The target is a putative adenylate cyclase from Bacillota.

Target sequence: MKELEVKVLNIDKEEIQERLKSIGAELVKKEYQVNTIFDTEDRIIKNEHKGYLRIREKRDLLNNKTEYIFTLKKNLSSEKVRKNVEIETKVDNKDALTEILKHLKLDIKHSGSKERISYKYDDILFEIDTWDEDTYPYPYLEIEVNKEEDLERAIELLNLNREDVTDKSLDQLRREVGLGGL

Starting minibinder: SSERNLRRFEAGRAEVLRALRRGESARTIIRMVKRLRDEYGKGNPEIREKVRRLQRLALRVLRERAAREAAQ

Modelled complex:
């Protein structure tokens, strides 16, 4: 389980992969994802709970396996306790789940596709994300590490520009450029 | 040739800057920059770096625009 995650913006997808290969990182996953966000008409999950409800279809392009992941994320912070809830389960029937959600008045708010190419170097996971143009127009890199020192090492190994490093969510990144929230 | 492609890239960069000043949509600006990378950046690291700088600039302007709209 990775403890820290950042995004690196303004990458060139071809160059980043060349750099990863040159340092000896190993390609470990290539997958296609469809990410569908559900919420009430009033967006209770987004606005009141600072979270999301998501069905993610993951198609592993190396193994030709498909799975569906149902995720609820909520921020239940109080004055004395900061608490985030993330609950996930696999589902075997995405269409039935979608119908159940509709009957509970949880409708689709966004659906986007993403290609993810993952490389591993020691305990550092590098993920190159390319969304459909409407969701986010530029590829970016995610770096996942167990220790902060490994994050600094990753930045140096790939000669990344530190001003491009951010902890912002995709929702925040979209809002910043006028593409709207998710 | 490489020199001709750089000249054509710079002309396209100027078009992006003009579009930004005119207030063209985020999607329009984004498509213009992607096209420059696709047409002139393959096999040319110098142009790819210039595209990254243009992307940074465009995102900064779009971020400022979005912030002004949110404050209204």

All structures and binding effects described here were predicted by computation, and none was measured.

## Mutant 1: L59N

L59N, in the binder's third helix, weakened the modelled interaction. The leucine had rested against the target's Y138, whereas the asparagine mutant could not be placed reliably on the target. A polar amide was probably a poor substitute for a hydrophobic group beside that ring. The starting design remained the running best.

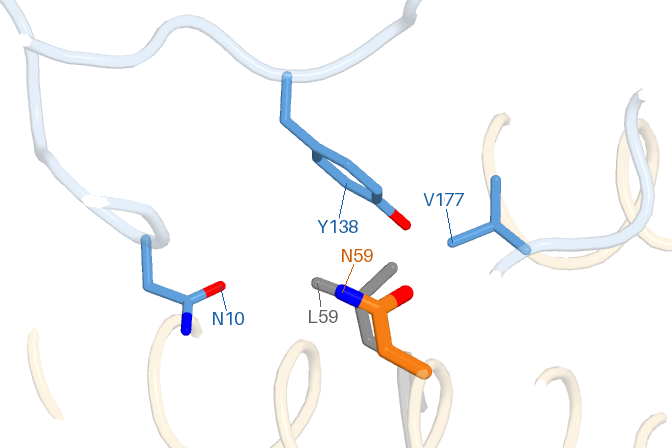
L59N near target N10, Y138 and V177, with the old side chain in gray, the new one in orange and target residues in blue. In every panel, a dashed line is a polar contact in that particular model; the text goes by what most predictions agree on, which may be fewer bonds.

## Mutant 2: R63M

R63M, one turn further along, was expected to hurt binding. The arginine had met target E176 through side-chain packing, a salt bridge and a hydrogen bond between backbones, while lying near the like-charged K168. Methionine cannot form a salt bridge, but the mutant's position was too uncertain to establish a cause. The change was dropped.

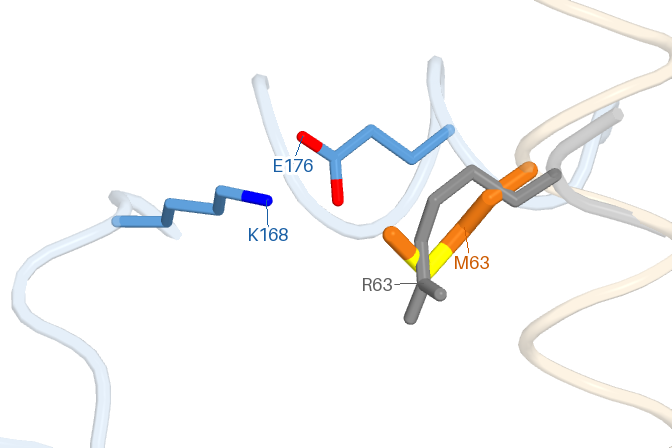
R63M with target K168 and E176.

## Mutant 3: I30Y

With I30Y, in the second helix, the modelled interaction got stronger. Isoleucine had touched target P137 and Y138, and tyrosine extended that contact to E133 and P139. Nearby, binder A26 gained a backbone hydrogen bond to Y138 and contact with V177, although binder R48 lost its salt bridge to D12. The gain may have come from the ring's wider coverage or from this resettling. The mutant became the running best.

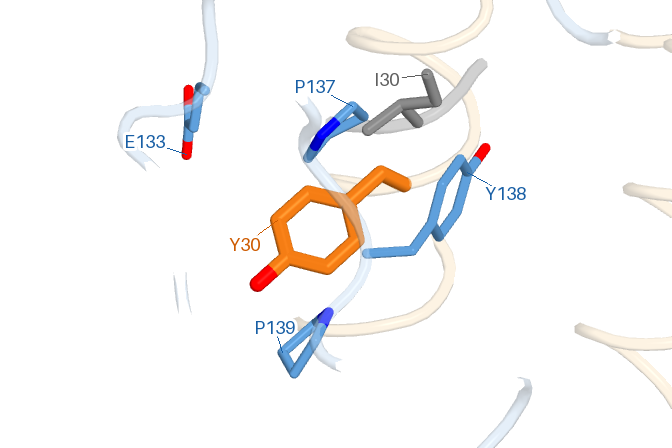
I30Y with target E133, P137, Y138 and P139.

## Mutant 4: R27K

R27K, also in the second helix, left predicted binding essentially unchanged. Like arginine, lysine lay against target E133 and formed a salt bridge with D134, suggesting that either long, positive side chain suited this acidic loop. The running best kept R27.

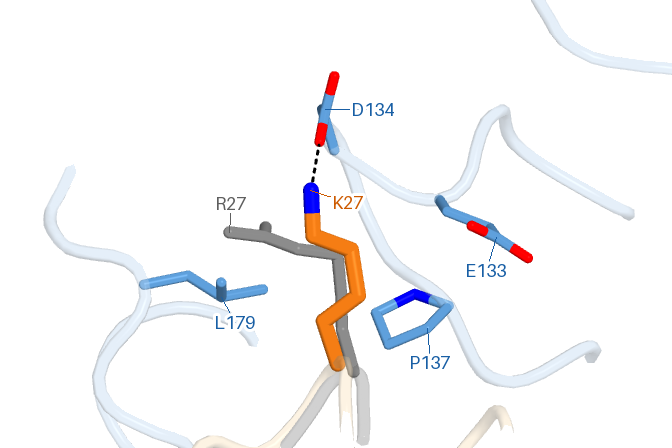
R27K with target E133, D134, P137 and L179.

## Mutant 5: R56Y

The third-helix mutant R56Y underperformed in silico. Arginine had formed a salt bridge with target D164 and touched E163. Tyrosine instead hydrogen-bonded to E163 and leaned on N10, while binder Y30 lost contact with P139. The neutral contacts apparently did not make up for the charge pair, and R56 stayed.

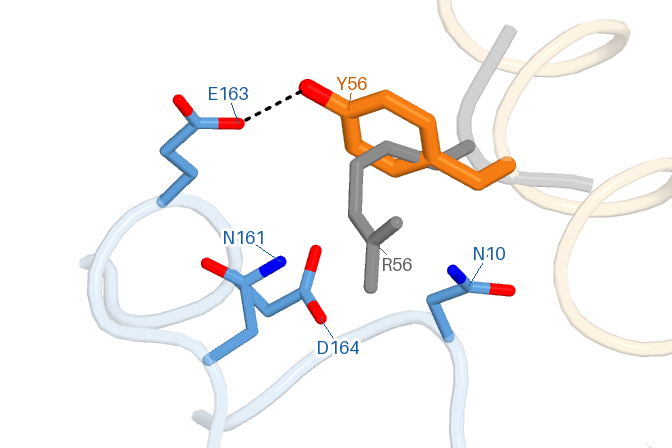
R56Y with target N10, N161, E163 and D164.

## Mutant 6: R27T

R27T was predicted to bind more weakly than the running best. The salt bridge to target D134 disappeared, and the short, neutral threonine only grazed E133, P137 and L179. It probably lacked the reach and charge that arginine and lysine shared, and it was not retained.

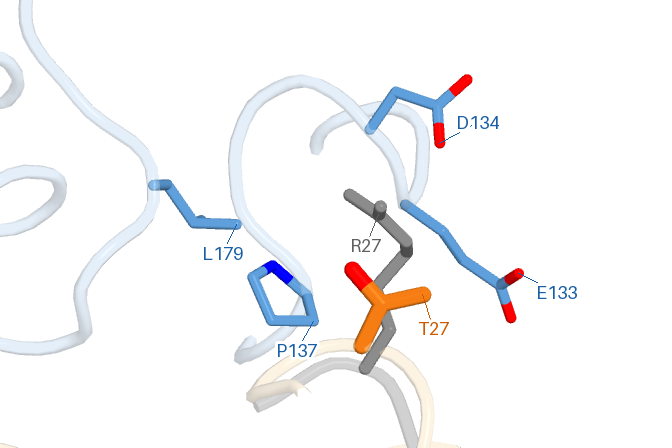
R27T with target E133, D134, P137 and L179.

## Mutant 7: R52K

R52K, in the third helix, made the modelled interaction much stronger. Both arginine and lysine formed a salt bridge with target E15. Elsewhere, binder E49 came close to the like-charged E15, and binder Q55 lost contact with Y138. These shifts did not explain so large a gain. The mutant, carrying Y30 and K52, became the running best.

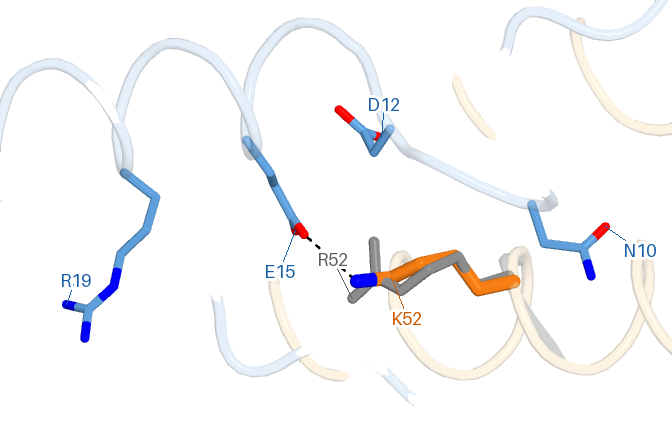
R52K with target N10, D12, E15 and R19.

## Mutant 8: R37N+L62Y

The pair R37N+L62Y was expected to hurt binding. In the second helix, R37's salt bridges to target D12 and E14 gave way to an asparagine hydrogen bond with D12. In the third, tyrosine touched V177 as leucine had. Binder R48 gained a salt bridge to E18, and Q55 lost contact with N10. Either lost charge or added bulk could have been responsible, and neither change was kept.

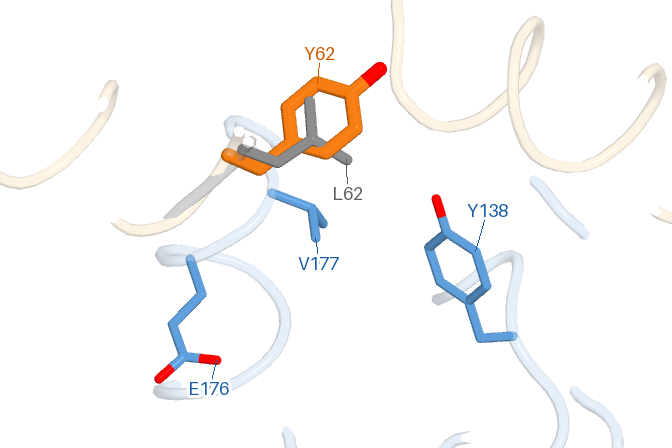
L62Y with target Y138, E176 and V177.

## Mutant 9: R27D

Predicted binding became far weaker with R27D. The salt bridge to target D134 was gone, and aspartate placed a negative charge near E133. Binder Y30 also lost contact with E133, and binder R60 its salt bridge to E163, while R48 regained D12. Repulsion plausibly explained why reversing the charge cost more than removing it with threonine. The change was discarded.

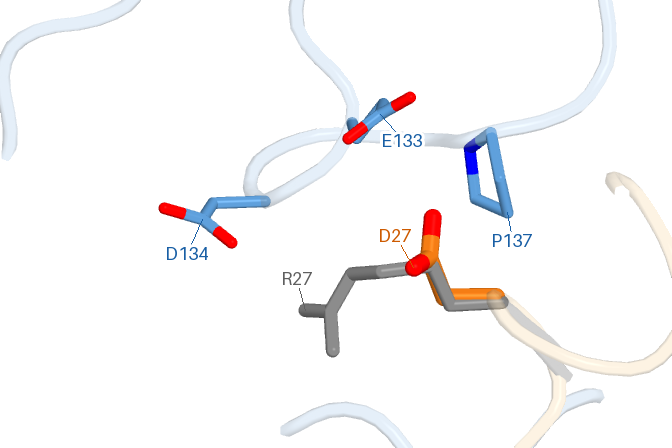
R27D with target E133, D134 and P137.

## Mutant 10: L59F

L59F performed about as well in silico as the running best. Phenylalanine preserved leucine's contact with target Y138 and also reached V177, while binder K52 gained a backbone hydrogen bond to N10 and R27 lost contact with E133. Together with L59N, this suggested that hydrophobic character mattered here more than added size. L59 was retained.

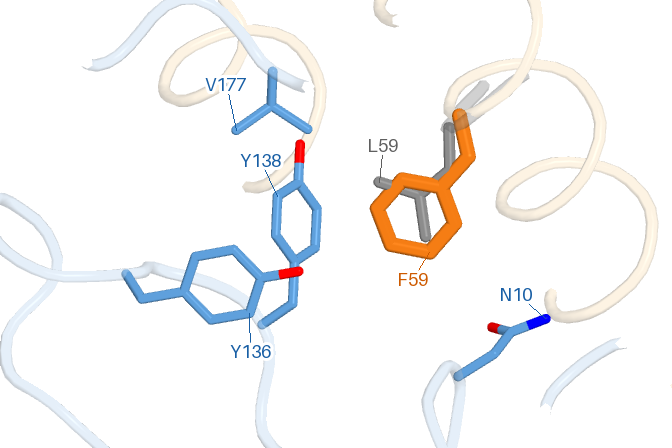
L59F with target N10, Y136, Y138 and V177.

## Mutant 11: R27W+R63Y

R27W+R63Y underperformed by a wide margin in silico. Aromatic rings replaced the arginines that had paired with target D134 and E176, and the model offered no dependable arrangement of the complex. Losing the charge at 27 fitted the earlier results, but the effects of the two changes could not be separated. Both were dropped.

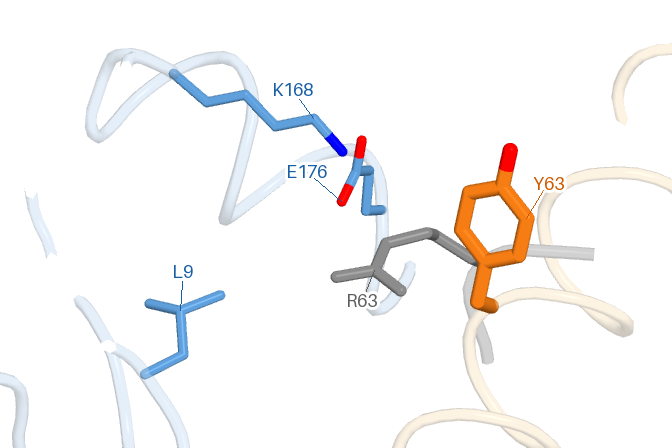
R63Y with target L9, K168 and E176.

## Mutant 12: L62A

The modelled interaction got weaker with L62A. Alanine still touched target V177, and binder Q55 exchanged its contact with N10 for one with Y138. A methyl group probably covered the valine less fully than leucine had, so the running best kept L62.

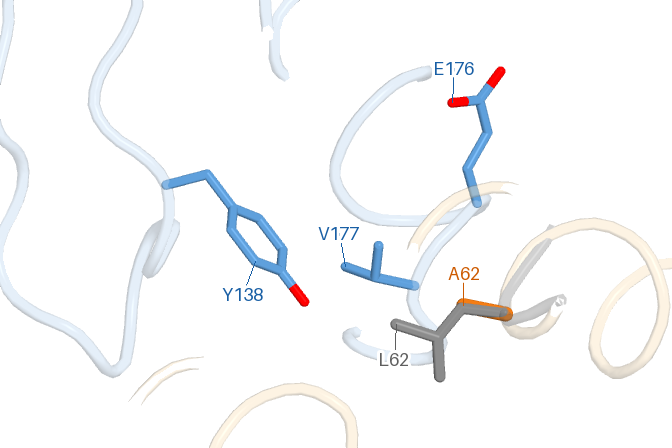
L62A with target Y138, E176 and V177.

## Mutant 13: Y30A+R63L

Y30A+R63L outperformed the running best in silico. Alanine kept contact with target P137 and Y138 but gave up E133 and P139. Leucine preserved the packing and backbone hydrogen bond with E176, shedding both the salt bridge and the like-charge encounter with K168. Binder R60 lost its salt bridge to E163.

Relief of repulsion may have contributed, but methionine had also removed that charge and fared worse in an earlier background, so charge alone was no explanation. Neither change could be credited separately, and both passed into the new running best.

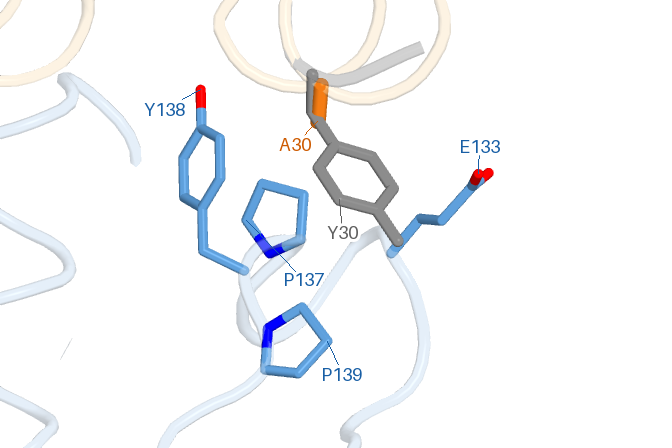
Y30A with target E133, P137, Y138 and P139.

## Mutant 14: R31W

R31W, in the second helix, was predicted to bind much more weakly. Arginine had lain against target E133 and formed a salt bridge with it, while the tryptophan mutant had no trustworthy placement. A bulky, neutral ring was presumably ill suited to this acidic site. R31 stayed.

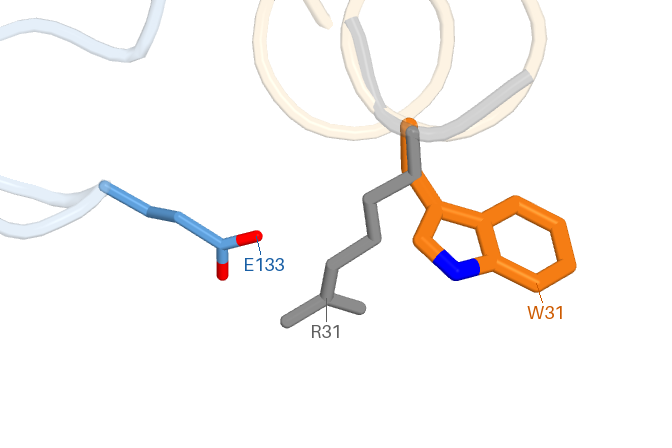
R31W beside target E133, with the mutant laid onto the earlier design's pose.

## Mutant 15: R53D

R53D, in the third helix, was expected to help binding. Neither arginine nor aspartate made a lasting contact with the target, so the interface offered no direct explanation. An effect within the arginine-rich binder itself was possible but unproven. This mutant became the running best.

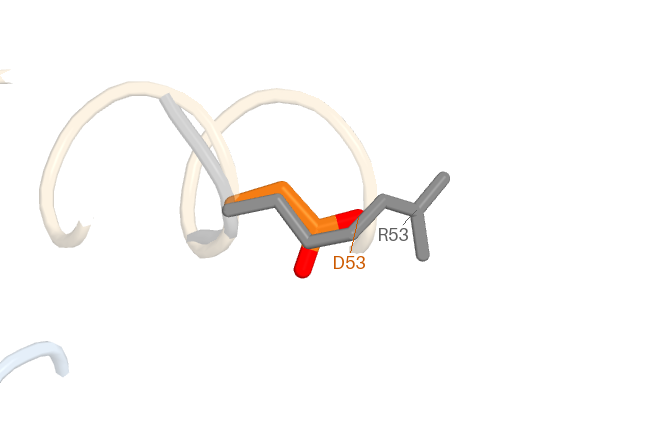
R53D, with no target residue close enough to be drawn.

## Mutant 16: E49K

E49K, near the start of the third helix, made no appreciable difference to the modelled interaction. Glutamate had sat near the like-charged target E15, and lysine removed that encounter without finding a steady partner. The apparent repulsion seemed to have cost little, and E49 remained.

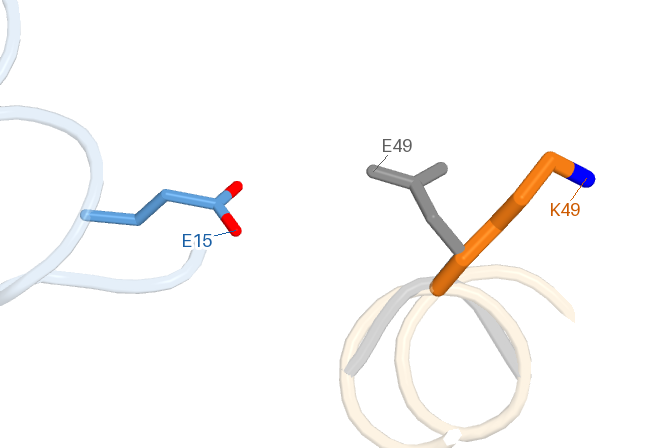
E49K with target E15.

## Mutant 17: R37N

On its own, R37N left predicted binding about level. A hydrogen bond to target D12 again replaced the salt bridges to D12 and E14. Binder R48 left E15 and paired with D12, E14 and E18, possibly compensating. This pointed toward L62Y as the liability in mutant 8, although the background had since changed. R37 was kept.

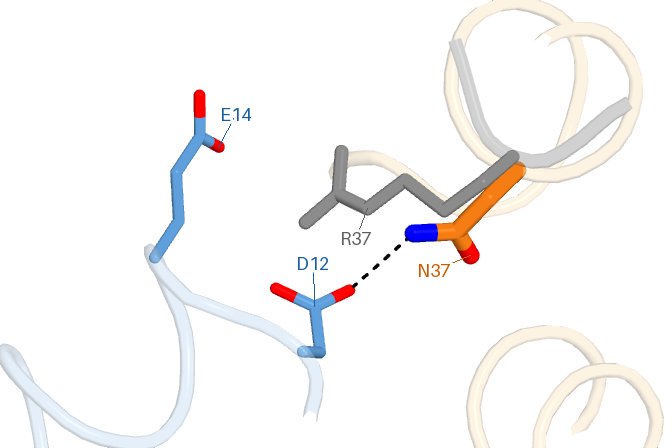
R37N with target D12 and E14.

## The final design and the target's preferences

The best design overall was mutant 15, which differed from the start by I30A+R52K+R53D+R63L. It had a confidently modelled interface and was predicted to bind far more tightly than the starting design.

Final sequence: SSERNLRRFEAGRAEVLRALRRGESARTIARMVKRLRDEYGKGNPEIREKVKDLQRLALRVLLERAAREAAQ

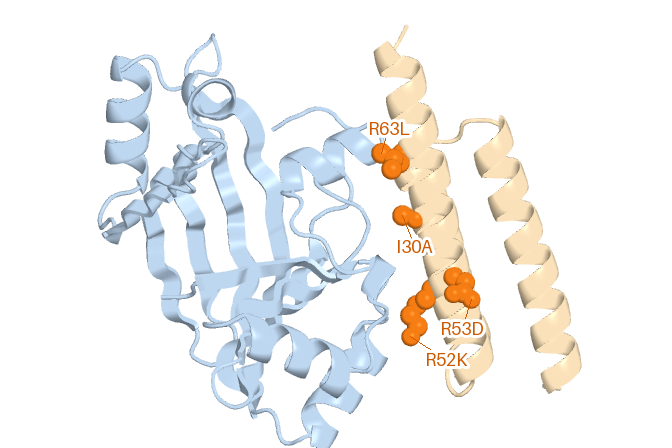
The final complex, with the target in pale blue, the binder in pale orange and side chains that differ from the start as orange spheres.

The predictions favored a hydrophobic center flanked by positive side chains. In the center, binder position 59 suited leucine or phenylalanine against target Y138, and position 62 suited leucine against V177. At 30, beside P137 and Y138, tyrosine improved on isoleucine, yet alanine served when combined with leucine at 63, which retained the backbone hydrogen bond to E176. Binder A26 supplied another backbone hydrogen bond, to Y138.

On the flanks, the models favored arginine or lysine at binder position 27 for target D134, arginine at 31 for E133, arginine at 56 for D164, and lysine over arginine at 52 for E15. Charge mattered less at 37 and 49, and aspartate was preferred to arginine at 53, away from direct contact.

The predictions argued against a short or acidic residue at 27, aromatic replacements at 31 and 56, asparagine at 59, alanine and possibly tyrosine at 62, and methionine at 63.